Q: The target is a DUF1080 domain-containing protein from a Bacteroidota bacterium: MFSRKLKTLKYLYIAVAALLLACASEEQPVEITLFNGEDLSGWHLYNEEKTPSIWSVEDGLLTCDPSNDGAFGDLVTDLTYEGDYIFQCSWRVDSAGNSGIFFHVLETQSLAAPWMSGVEYQILDHSDTTNHNYGDPTRMSGALYGFQELPDSLIYHQGDWNRTEVHMKGGVITYFLNGVQTAQMDLNGEPWKAAVAASRFQEYDAFGKPRNGRIGLQAWKGRVQFKDITLRR

The starting nanobody, numbered sequentially, is: DVQLVESGGGVVQPGGSLRLSCVASGYTGIFDEMGWYRQAPGKEREKVAHILIGGKAGYADSAKGRFTISRDESKNTVYLQMNSLRPEDTAAYYCRAQDFDDDLSYWGQGTLVTVSS

A: All structures and changes in binding described here are predictions, not measurements.

Q: Binder R96, in CDR3, forms a salt bridge with target E203. Does R96I give the target a stronger partner than the starting design?

A: No, a weaker one is predicted, so the start remains the template, the best design so far. The variant cannot be placed reliably on the target, probably because isoleucine has no charge to pair with E203.

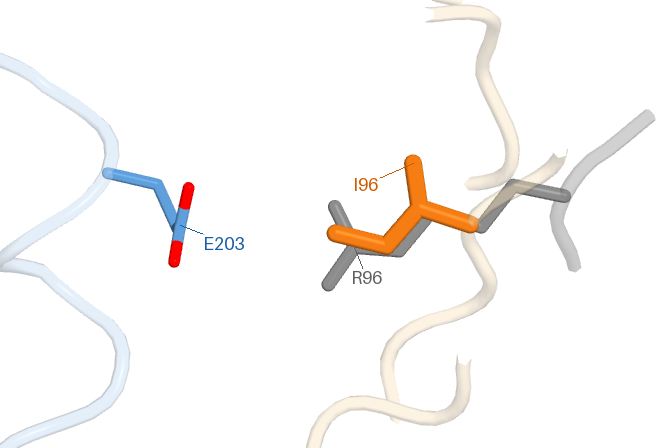
R96I near target E203, with the old side chain gray, the new one orange and the target's residues blue. Each close-up shows one of several predicted models, with close polar atoms joined by dashes; the discussion ignores those that don't recur across predictions.

Q: Binder G58, in CDR2, grazes target Q109, S110 and A112. How does G58R affect affinity?

A: Predicted affinity falls sharply, and R58 is dropped. The binding mode becomes uncertain. Glycine may let the binder lie close against this target loop, leaving no room for arginine.

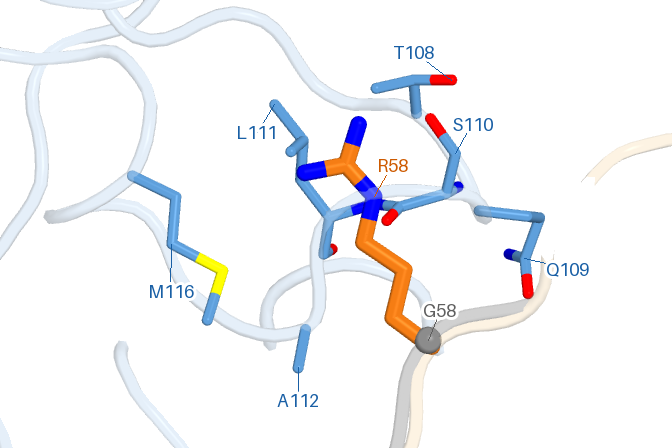
G58R laid onto the earlier design's pose, with target residues 108 to 112 and M116.

Q: In CDR1, binder E33 hydrogen-bonds to target Y204 and sits near the like charge of target E203. Is E33M an upgrade?

A: Yes, a large predicted upgrade, and it becomes the template. M33 gives up the hydrogen bond and rests against target M116. Relief from repulsion between two acids probably outweighs the lost bond, and the nonpolar contact may help.

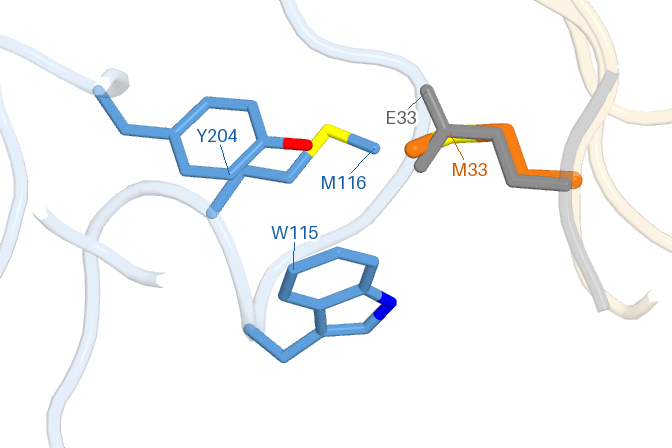
E33M with target W115, M116 and Y204.

Q: Does G58S, at the glycine skimming target Q109, S110 and A112, weaken the interaction?

A: Yes, it is predicted to weaken it greatly, so glycine stays. No dependable arrangement emerges. Even a small side chain seems too much here, or the backbone may need a shape that glycine adopts most easily.

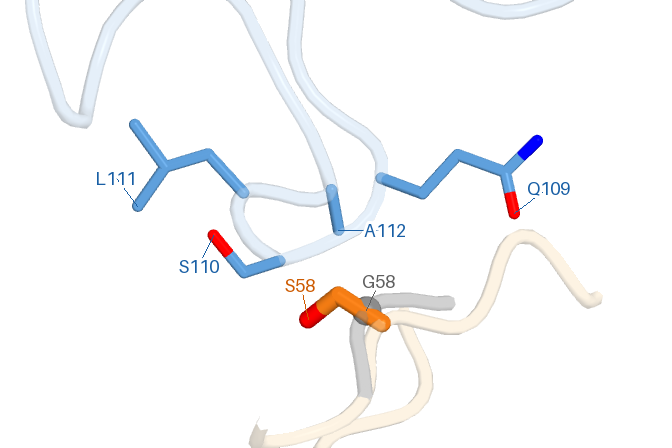
G58S with target Q109, S110, L111 and A112.

Q: R96G removes the side chain that pairs with target E203. How does this variant bind compared with the template?

A: Far more weakly, by prediction, and it is set aside. G96 makes no lasting contact, the binder shifts, and its M33 loses the packing against target M116. The salt bridge appears to help position the binder.

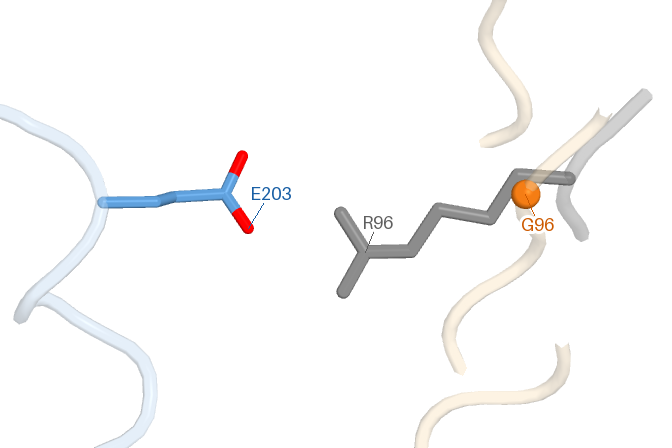
R96G with target E203.

Q: Binder D101, in CDR3, lies against target H132 and hydrogen-bonds to it. Does D101M make a stronger partner?

A: No, a much weaker one is expected, so D101 stays. The variant's placement is unreliable. A longer, nonpolar side chain may fit poorly at this polar spot.

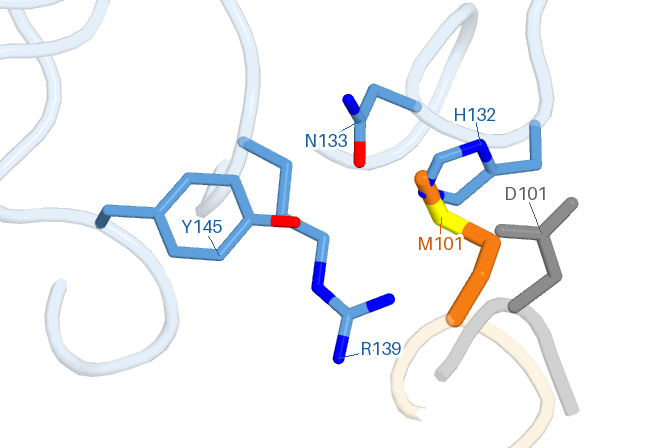
D101M laid onto the earlier design's pose, with target H132, N133, R139 and Y145.

Q: Binder Y59, in CDR2, shares a backbone-to-backbone hydrogen bond with target Q109. What does Y59V do to affinity?

A: Predicted affinity increases, and V59 joins M33 in the template. The backbone bond survives, while binder M33 no longer packs against target M116. The contacts do not explain the gain, though valine's preference for an extended backbone could play a part.

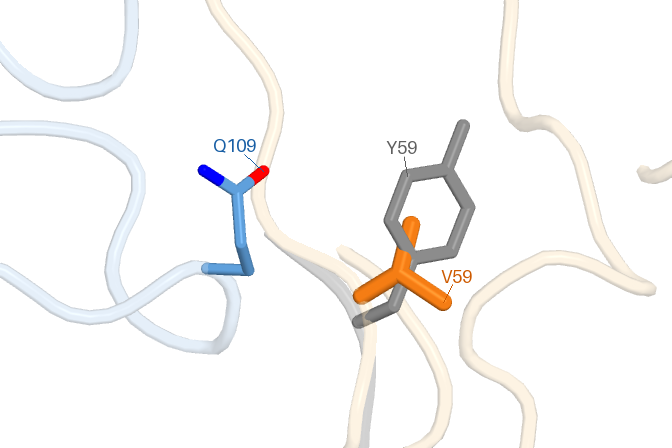
Y59V with target Q109.

Q: Is D101S, replacing the aspartate that touches and hydrogen-bonds to target H132, an upgrade?

A: No, the prediction is more of a sidegrade, and the template keeps D101. Serine still leans on H132 without the hydrogen bond, and binder D103 gains a salt bridge with target R200, which may compensate. Taken with the methionine result, this suggests that a small polar residue suits the position, charged or not.

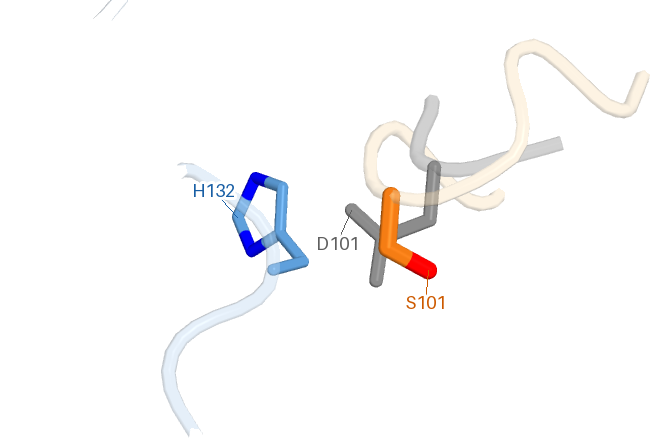
D101S with target H132.

Q: Binder L52, in CDR2, nestles against target A112 and M116. Does L52F weaken the interaction?

A: Yes, severely in the prediction, so leucine is kept. The variant finds no convincing fit. Both residues are hydrophobic, so the likely trouble is shape: a broad, rigid ring may not fit where leucine does.

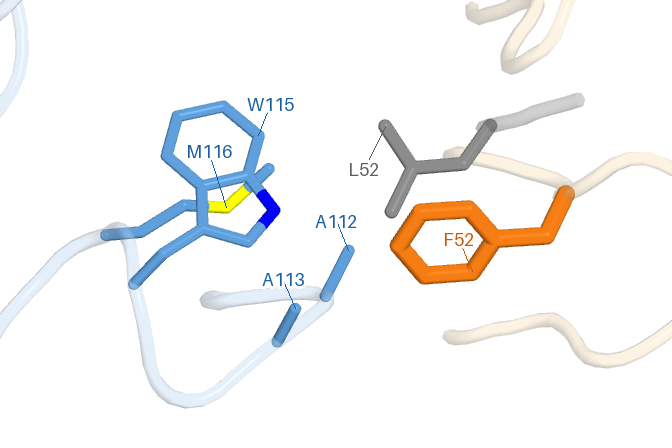
L52F with target A112, A113, W115 and M116.

Q: Binder M33 now only brushes target M116 and Y204. With M33E restoring the original residue, how does binding compare with the template?

A: It is predicted to be weaker, and M33 stays. Glutamate regains the hydrogen bond to Y204 but again sits near target E203. Since methionine is favored even with so little contact, its main benefit is probably the absence of that negative charge.

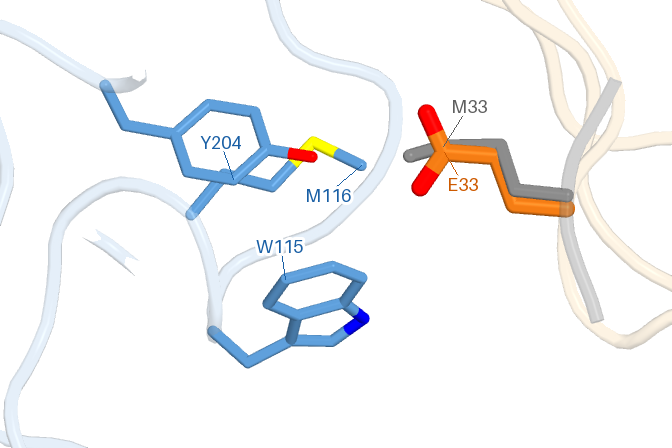
M33E with target W115, M116 and Y204.

Q: Binder G58 lightly touches target Q109, S110, L111 and A112 in this template. Does G58N give a stronger partner?

A: No, a far weaker one is predicted, and it is discarded. Again the binder's position is uncertain. Arginine, serine and asparagine differ in size and charge yet all fare badly, which suggests that having no side chain is what matters.

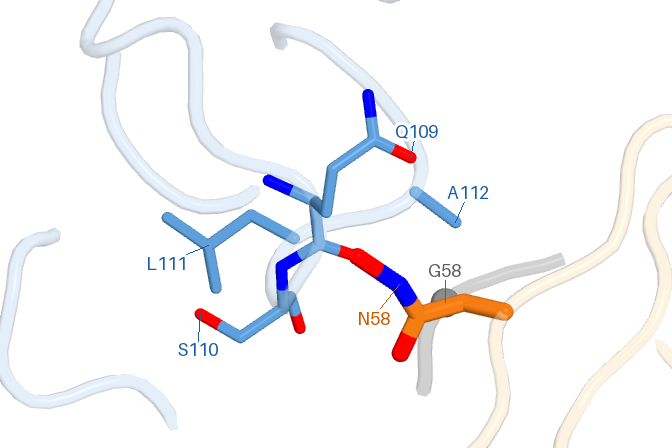
G58N with target Q109, S110, L111 and A112.

Q: With V59 in the template, binder R96 still pairs with target E203. What is the effect of R96G on affinity in this setting?

A: Computed affinity decreases, so arginine remains. G96 has no persistent contact, and binder I53 loses its packing against target W220. As before, removing the salt bridge seems to disturb other parts of the interface.

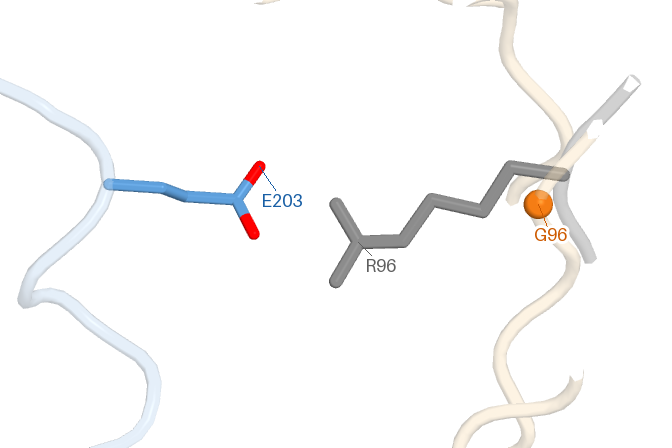
R96G, made alongside V59, with target E203.

Q: Binder A57, in CDR2, makes only glancing contact with target A112. Is A57V an upgrade?

A: No, it is a predicted sidegrade and is not carried forward. Valine just reaches target Q109 and A112. Unlike position 58 next door, this one seems to have room for extra bulk, but little to gain from it.

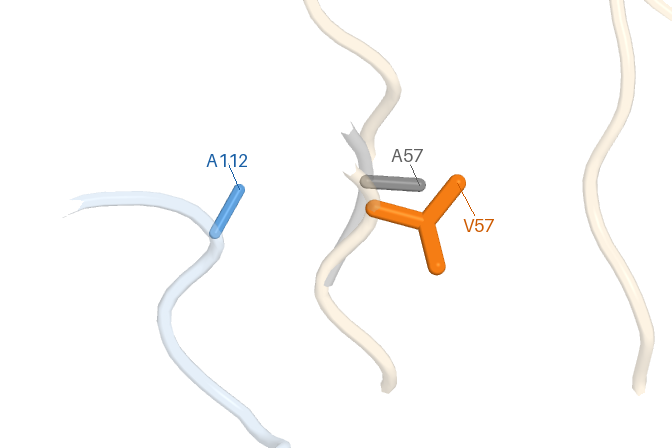
A57V with target A112.

Q: Binder I53, in CDR2, rests on target W220. Does I53Q weaken the interaction?

A: No, the modelled interaction is essentially unaffected, and the template keeps I53. Glutamine holds no consistent contact with the target, so the packing against W220 probably contributes little.

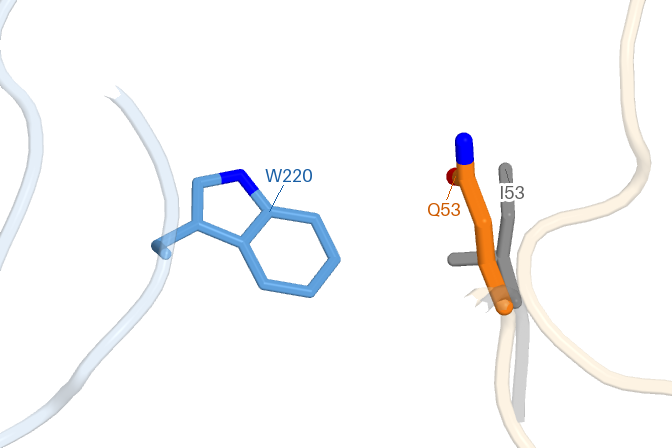
I53Q with target W220.

Q: Binder K56, in CDR2, forms a salt bridge with target E48. How does the K56R variant bind compared with the template?

A: About as tightly, according to the prediction, so lysine stays. Arginine pairs with target D74 instead and lies against target F72. Exchanging one acidic partner for another looks like an even trade.

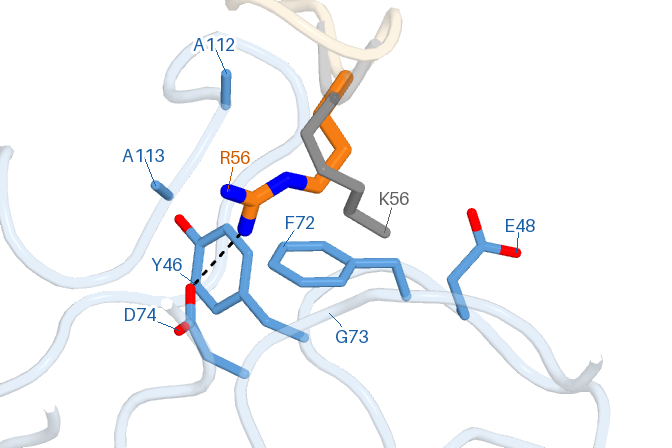
K56R with target Y46, E48, F72, G73 and D74.

Q: Binder G54, in CDR2, has no regular contact with the target. Does G54R give the target a stronger partner?

A: Yes, a stronger partner is predicted, and R54 enters the template. It packs against target F72. Arginine's long chain and flat, charged tip suit an aromatic ring, so the gain plausibly comes from adding a contact where there was none.

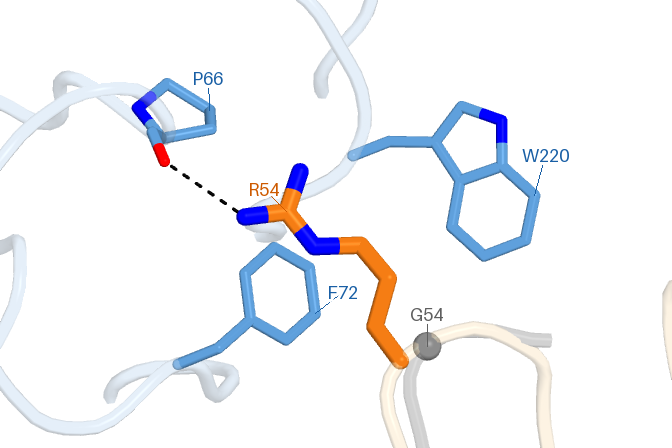
G54R with target P66, F72 and W220.

Q: Which design is best overall?

A: The one carrying E33M, G54R and Y59V. It is predicted to bind far better than the start, and its interface is modelled with confidence.

Its sequence is: DVQLVESGGGVVQPGGSLRLSCVASGYTGIFDMMGWYRQAPGKEREKVAHILIRGKAGVADSAKGRFTISRDESKNTVYLQMNSLRPEDTAAYYCRAQDFDDDLSYWGQGTLVTVSS

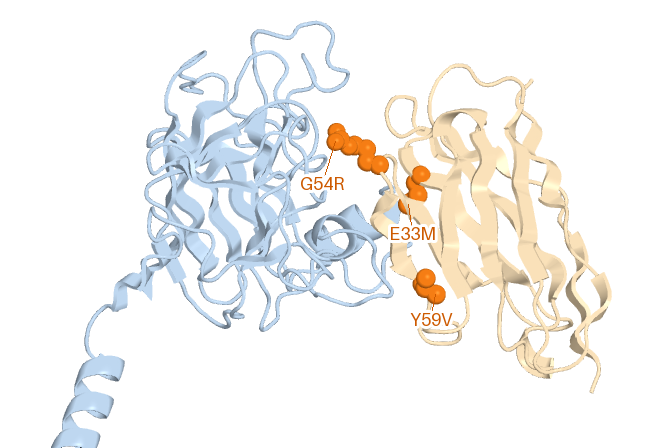
The whole final complex, with the target pale blue, the binder pale orange and the side chains that differ from the start as orange spheres.

Q: What does this target want from a binder?

A: The predictions favor a positive, polar setting for target E203. Binder R96 supplies a salt bridge that is costly to lose, and the framework adds another from K47 and a hydrogen bond from Y37, neither of them varied. Nearby position 33 does better with neutral methionine than with an acid.

Along the target loop from Q109 to M116, they favor a close fit: glycine at binder position 58, leucine at 52, and valine over tyrosine at 59, where the backbone makes the bond. Binder H50 also hydrogen-bonds to the backbone of target A112, and binder F100 packs against target W115 and R200, though neither is varied.

Elsewhere, they favor arginine at binder position 54 against target F72, accept either lysine or arginine at 56 near the target's acids, and prefer a small polar residue at 101 beside target H132. Positions 53 and 57 look more forgiving. The changes they count against are a negative charge at 33, loss of the arginine at 96, a side chain at 58, an aromatic ring at 52 and a long nonpolar residue at 101.